# Mutations in a nanobody directed at a SPOR domain-containing protein

The target was a SPOR domain-containing protein from Ligilactobacillus salivarius, of which the sequence below may represent a single domain. Its site combined largely hydrophobic strand residues with neighbouring loops.

Target sequence: MESVYIVQMTFSGVKNYVVGVFENLEDAEKVATDKMSKVTNDYYWVDGIPGTKFLVENAKEKIQVMLTVKKYLVNNK

Starting binder, a 115-residue nanobody: QLQLVESGGGLVQAGGSMRLSCAASRNVNRFSYGWHRQAPGKQRELVAKIFVIFAYEADSVKGRFTISRDNTKNTVYLQMNSLKVEDTAVYYCAANDVRRKHDYWGQGTQVTVSS

The two are predicted to dock like this:
Amino acid sequence: MESVYIVQMTFSGVKNYVVGVFENLEDAEKVATDKMSKVTNDYYWVDGIPGTKFLVENAKEKIQVMLTVKKYLVNNK
Amino acid sequence: QLQLVESGGGLVQAGGSMRLSCAASRNVNRFSYGWHRQAPGKQRELVAKIFVIFAYEADSVKGRFTISRDNTKNTVYLQMNSLKVEDTAVYYCAANDVRRKHDYWGQGTQVTVSS
Repeated sequence: MESVYIVQMTFSGVKNYVVGVFENLEDAEKVATDKMSKVTNDYYWVDGIPGTKFLVENAKEKIQVMLTVKKYLVNNK
Repeated sequence: QLQLVESGGGLVQAGGSMRLSCAASRNVNRFSYGWHRQAPGKQRELVAKIFVIFAYEADSVKGRFTISRDNTKNTVYLQMNSLKVEDTAVYYCAANDVRRKHDYWGQGTQVTVSS
């Protein structure tokens, strides 16, 4: 295995922590949506910047809760 | 319905610094904002992009250019350091409605780097 997907959760752009590390994208996305669904049922996926997928709450003024899914290469060879 | 106005361009010597500003007519939280540039006879290329607090800078400018956002002023900045003659281009501010995949563009501002 040469890469993993890391899911992180961000609150108000200040608190950030790792939710999990996964071998494939589908598992990472499932865990991210499960996590978000405990906060809101009104959310969507976006590619906000190159290289990162974002799961964001549907907010009127300010996005306060989001999850990111980003691929990392395992540097051990 | 979203208007973008660039400012801060001009003439600068190689090795110098310059900050571009992009004022948006309203604060749209779900939009990504970015800077593209187009040199004469070349295709427009993405330079930097910001979504919420997450930033991206293209490899050709990484370490020299920094994108940032001031939500209180509805303004996105591009800080350009260690400028090279190759950075000479018209710089365009762009906003993208990431949900609808729709782009808004400013009129562009010229940056000229002299040796």

All structures were computed, so every binding effect is a prediction rather than a measurement. Numbering is sequential along each chain, not by an antibody scheme, and residues belong to the binder unless labelled as the target's. Each mutant was compared with its parent sequence, the best design up to that point.

## 1. F51Y/V52F

The predicted consequence of F51Y/V52F for complex formation was a gain. In CDR2, Phe52 kept the contact that valine had made with target Met66 and also reached target Ile63. Tyr51 stayed against target Val46, Gly48 and Phe54 but lost target Val56. Wider hydrophobic coverage at position 52 may have outweighed that loss. This mutant became the parent sequence.

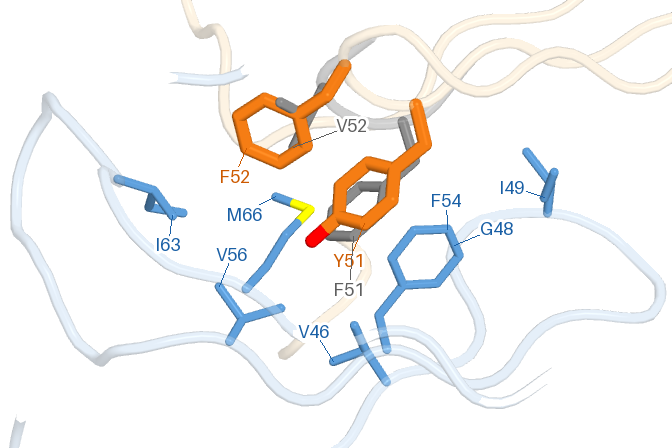
F51Y/V52F near target Val46, Phe54, Val56, Ile63 and Met66, with old side chains gray, new ones orange and target residues blue. Throughout, dashed lines are the polar contacts of just the one model drawn; the text counts only contacts that most of the models share.

## 2. Y56D/V98T

When assessed, Y56D/V98T was predicted to underperform the parent sequence by a wide margin. Asp56 gave up tyrosine's contact with target Pro50 for a hydrogen bond to target Thr52 and a salt bridge with target Lys70. In CDR3, Thr98 added a hydrogen bond to target Tyr44. The binder shifted, however, and Arg99 no longer rested on that tyrosine.

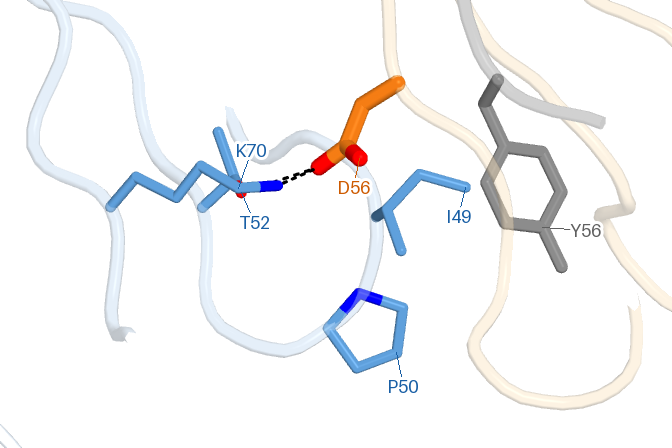
Y56D with target Ile49, Pro50, Thr52 and Lys70.

## 3. I53L/R99L

All told, the I53L/R99L mutant was predicted to bind more weakly. Leu99 still lay against target Tyr44 but could not replace arginine's hydrogen bond to target Asn58. Leu53 only grazed target Gly13, where isoleucine had packed. Either loss could have contributed.

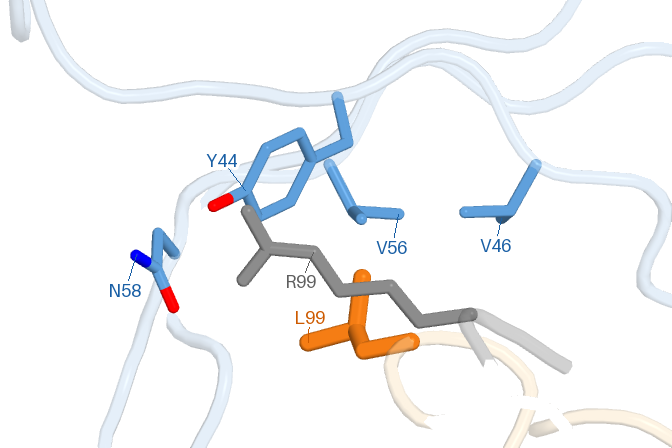
R99L with target Tyr44, Val46, Val56 and Asn58.

## 4. K49Y/Y56V

For K49Y/Y56V, the direction of predicted binding was steeply downward. Lys49 and Tyr56 of CDR2 had both covered target Ile49 and Pro50. The mutant could not be placed reliably, so its contacts were unknown, but added bulk at 49 and a shorter side chain at 56 may have fitted this loop poorly.

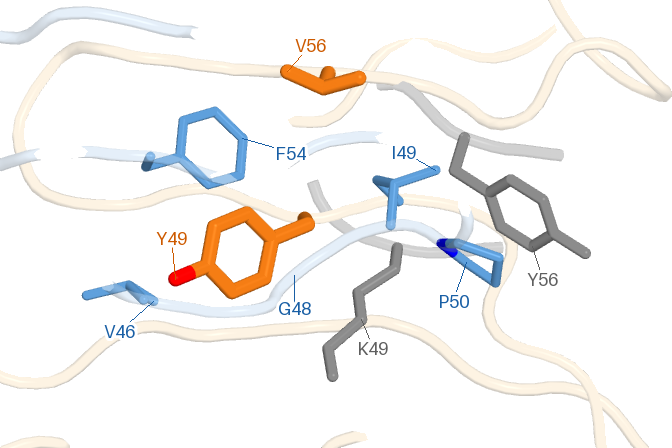
K49Y/Y56V with target Gly48, Ile49 and Pro50.

## 5. Y51I/R99L

The Y51I/R99L mutant was computed to bind far less strongly than the parent sequence, and no dependable complex emerged. Tyr51 had lain on target Val46, Gly48 and Phe54. Because R99L accompanied a smaller decline in mutant 3, removing the aromatic ring from this patch probably added to the damage.

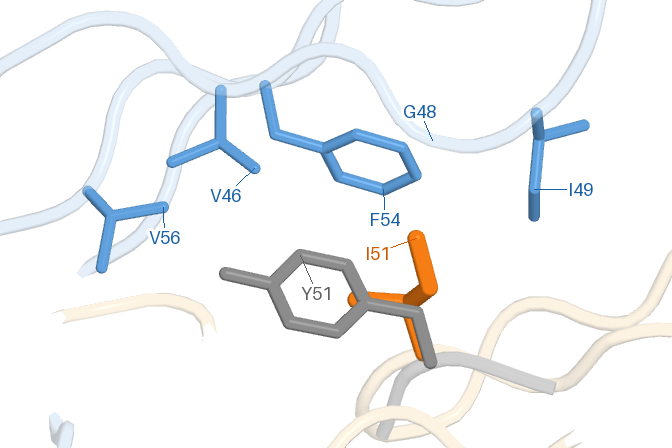
Y51I with target Val46, Gly48 and Phe54.

## 6. R30W/A55I

In essence, R30W/A55I reduced predicted binding. In CDR1, Trp30 packed against target Glu61 and Ile63, whereas arginine had only brushed the latter. Position 55 remained marginal to target Ile49. Elsewhere, Ile53 left target Gly13, and Arg99 traded its hydrogen bond with target Asn58 for bonds to the target backbone, rearrangements that may have offset the added packing.

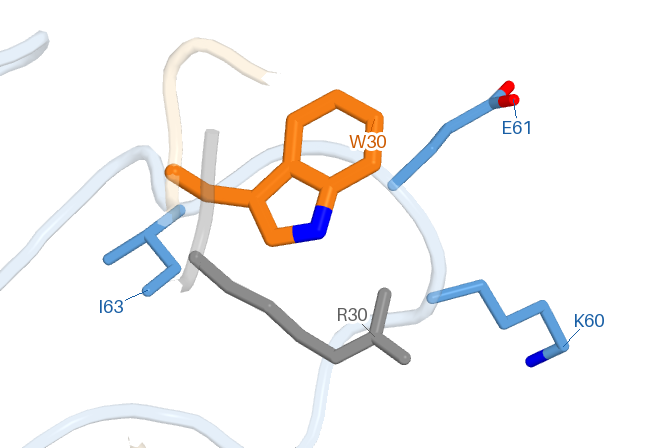
R30W with target Lys60, Glu61 and Ile63.

## 7. S32I/V98T

On assessment, S32I/V98T outperformed the parent sequence in predicted binding. Ile32 settled onto target Gly48, which serine had hardly reached. Thr98, similar in shape to valine, retained target Val46 and added a hydrogen bond to target Tyr44. Lys49 also bonded to the backbone of target Gly48, although some CDR2 packing was lost. Both mutations were carried forward, and the result pointed to Y56D as the likelier liability in mutant 2.

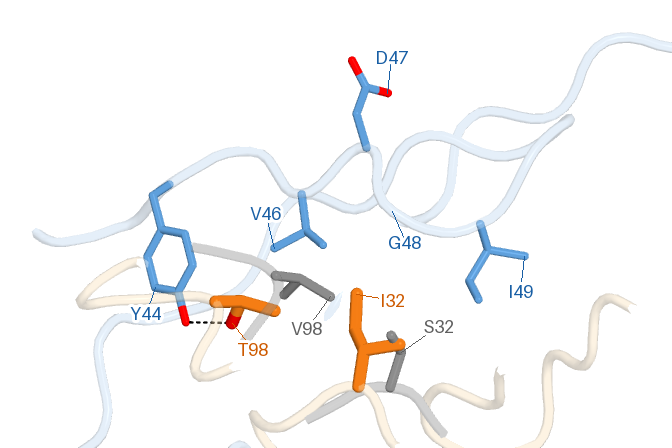
S32I/V98T with target Tyr44, Val46 and Gly48.

## 8. N29D/F54Y

With N29D/F54Y, predicted binding showed no clear movement. Asp29 preserved asparagine's hydrogen bond to the backbone of target Ile63, adding a salt bridge with target Lys62 and a main-chain bond with target Glu61. Tyr54 lost target Thr68, and Arg30 lost target Ile63. Gains and losses may have cancelled, and the parent sequence was retained.

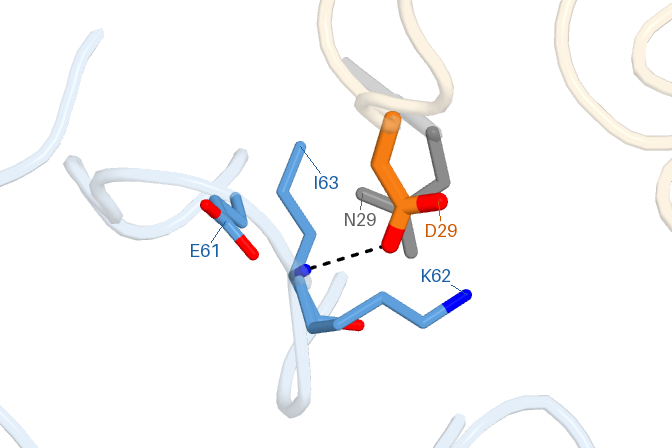
N29D with target Glu61, Lys62 and Ile63.

## 9. V28K/R99S

Overall, the V28K/R99S mutant was expected to bind more weakly. Lys28 formed a salt bridge with target Glu61, where valine had made no stable contact. Ser99 kept target Tyr44 but lost both packing and hydrogen bonding with target Asn58, suggesting that arginine's reach mattered more than the new charge pair.

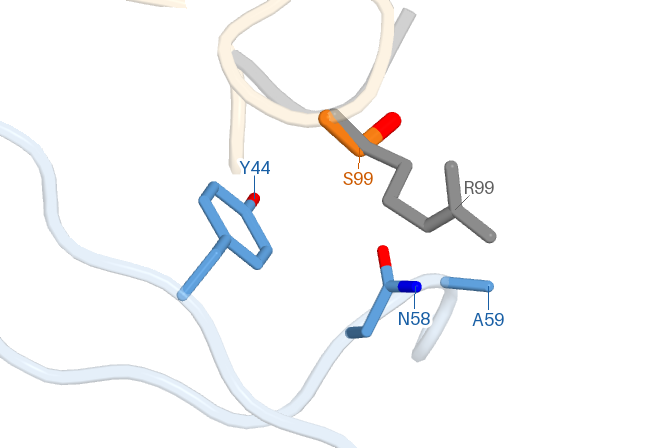
R99S with target Tyr44, Asn58 and Ala59.

## 10. R30Y/Y56D

R30Y/Y56D sent predicted binding sharply downward. Tyr30 and Asp56 still touched target Ile63 and Pro50, respectively, while Arg99 lost its hydrogen bond to target Asn58. These modest changes did not explain so large a decline, though a carboxylate is plausibly a poor substitute for an aromatic ring against proline.

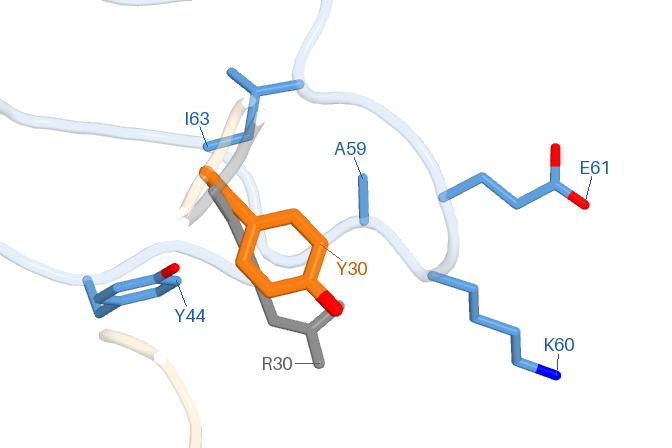
R30Y with target Lys60, Glu61 and Ile63.

## 11. R30Y/I50L

The R30Y/I50L mutant was modelled as binding much less strongly than the parent sequence, and its placement on the target was uncertain. Arg30 had packed against target Ile63, while Ile50 had scarcely met target Ile49. Any effect of Leu50 may therefore have been indirect, through the shape of CDR2.

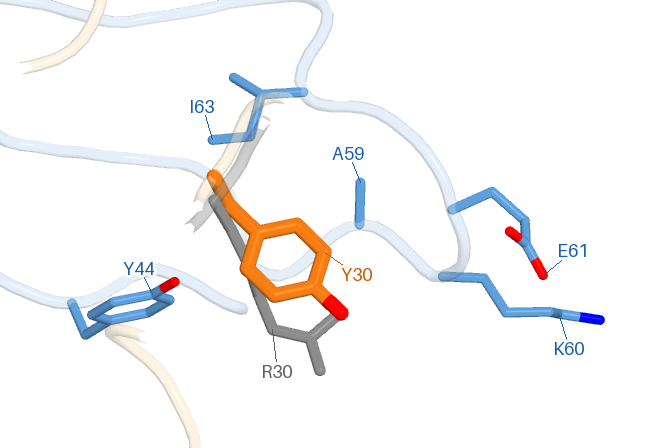
R30Y with target Ala59, Lys60 and Ile63.

## 12. K49I/I50F

The basic effect of K49I/I50F was to reduce predicted binding. Ile49 kept contact with target Ile49 but lacked lysine's hydrogen bond to the backbone of target Gly48, and Phe50 made no lasting contact. New packing by Tyr51, Phe52 and Tyr56 apparently did not compensate.

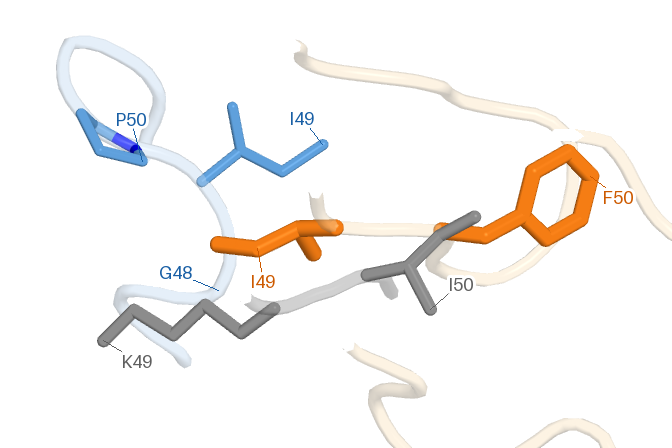
K49I/I50F with target Gly48, Ile49 and Pro50.

## 13. F52K/Y56L

For F52K/Y56L, the computed consequence for complex formation was a large loss, with no reliable binding geometry. Phe52 had covered target Ile63 and Met66, and Tyr56 had rested on target Pro50. Removing both rings while bringing a charge to a hydrophobic patch was a likely cause.

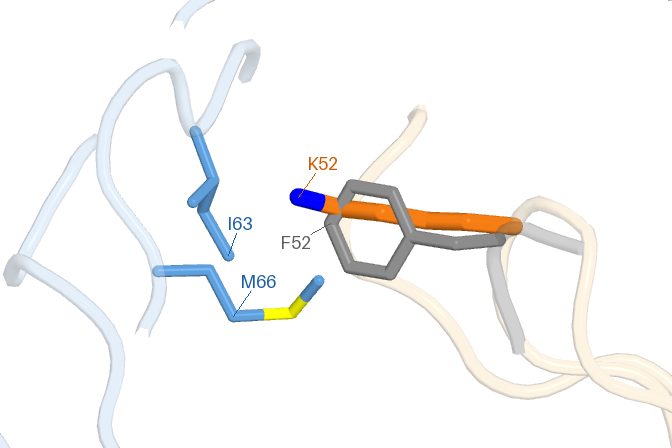
F52K, laid onto the parent's pose, with target Ile63 and Met66.

## 14. R30Y/R99E

Once assessed, R30Y/R99E fell short of the parent sequence in predicted binding. Tyr30 and Glu99 kept their predecessors' partners, including the hydrogen bond to target Asn58, and both gained target Lys60. Asn29, however, lost its hold on target Lys62 and Ile63, which may account for the decline.

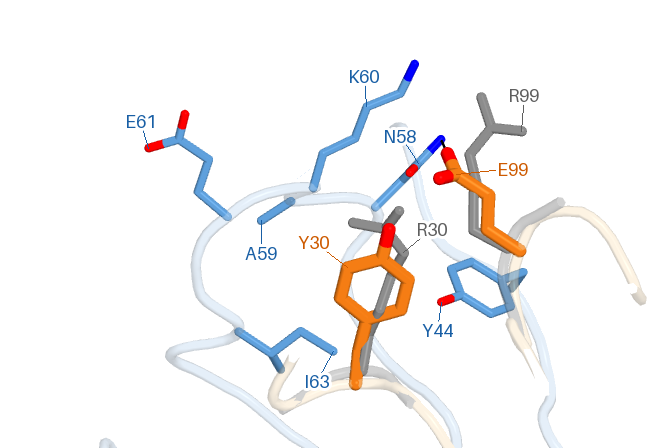
R30Y/R99E with target Tyr44, Asn58, Lys60 and Ile63.

## 15. Y33V/Y51F

All told, the Y33V/Y51F mutant was predicted to bind more strongly. Restored Phe51 kept target Val46, Ile49 and Phe54 and regained target Val56, consistent with a nonpolar patch favouring a ring without a hydroxyl. Asn27 and Arg99 gained target Lys62 and Lys60, respectively. Neither residue at position 33 made stable contact, though an indirect contribution remained possible. This mutant became the parent sequence.

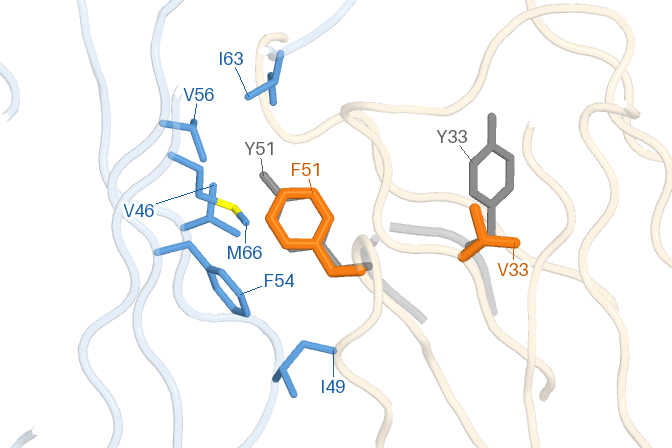
Y33V/Y51F with target Val46, Ile49, Phe54 and Val56.

## 16. N29D/R30F

Under N29D/R30F, computed binding fell steeply. Phe30 lay against target Ala59, Lys62 and Ile63 but lacked arginine's hydrogen bond to the backbone of target Lys60. Asp29 lost the bond to target Ile63 and nearly left the loop. Since aspartate had engaged this loop in mutant 8, its fit probably depended on its neighbours.

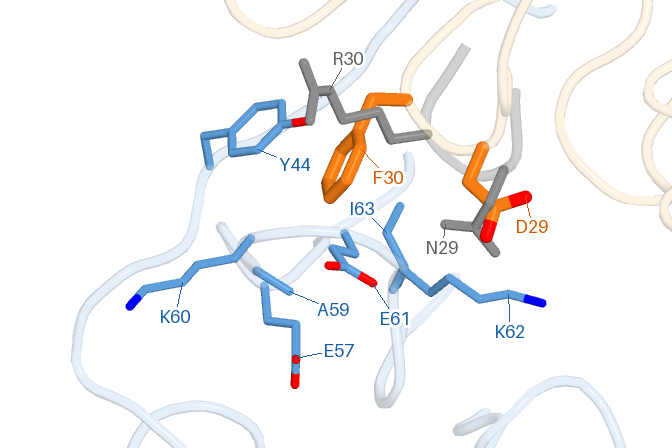
N29D/R30F with target Ala59, Lys60, Lys62 and Ile63.

## 17. R30L/R100T

Put simply, R30L/R100T greatly reduced predicted binding. Leu30 retained target Ile63 but not the hydrogen bond to target Lys60. Asn27 and Asn29 lost target Lys62, and Asn29 also lost its bond to target Ile63. Position 100 had no stable contact before or after, suggesting that Arg30 had helped hold CDR1 on this loop.

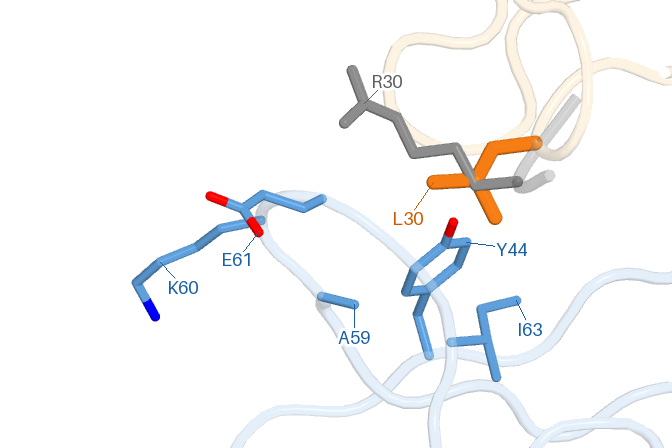
R30L with target Lys60, Glu61 and Ile63.

## The resulting design and the target's preferences

Mutant 15 was the best overall. It differed from the start by S32I/Y33V/V52F/V98T and was predicted to bind far better, through a confidently modelled interface.

Final sequence: QLQLVESGGGLVQAGGSMRLSCAASRNVNRFIVGWHRQAPGKQRELVAKIFFIFAYEADSVKGRFTISRDNTKNTVYLQMNSLKVEDTAVYYCAANDTRRKHDYWGQGTQVTVSS

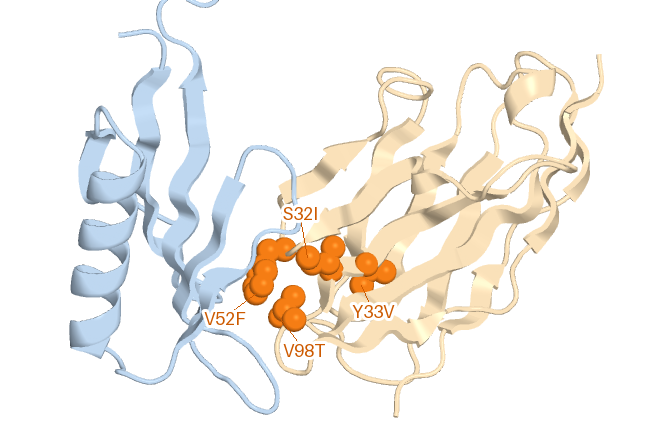
The final complex, with the target pale blue, the binder pale orange and side chains that differ from the start as orange spheres.

The predictions favoured an aromatic CDR2: Phe51 on target Val46, Ile49, Phe54 and Val56; Phe52 on target Ile63 and Met66; Phe54 on target Phe54 and Thr68; and Tyr56 on target Pro50. Beside it, they favoured hydrophobic Ile32 over target Val46 and Gly48, together with the small hydroxyl-bearing Thr98 at target Tyr44.

Around this core, they favoured hydrogen-bonding side chains: Asn29, Arg30 and Lys49 for the backbone of target Ile63, Lys60 and Gly48, respectively, and Arg99 for target Asn58. They disfavoured removing the rings at 51, 52 or 56 and replacing Arg30, Lys49, Ile50 or Arg99, and no mutant with a new salt bridge at a mutated position improved. Because mutations came in pairs, these preferences for individual positions remain inferences.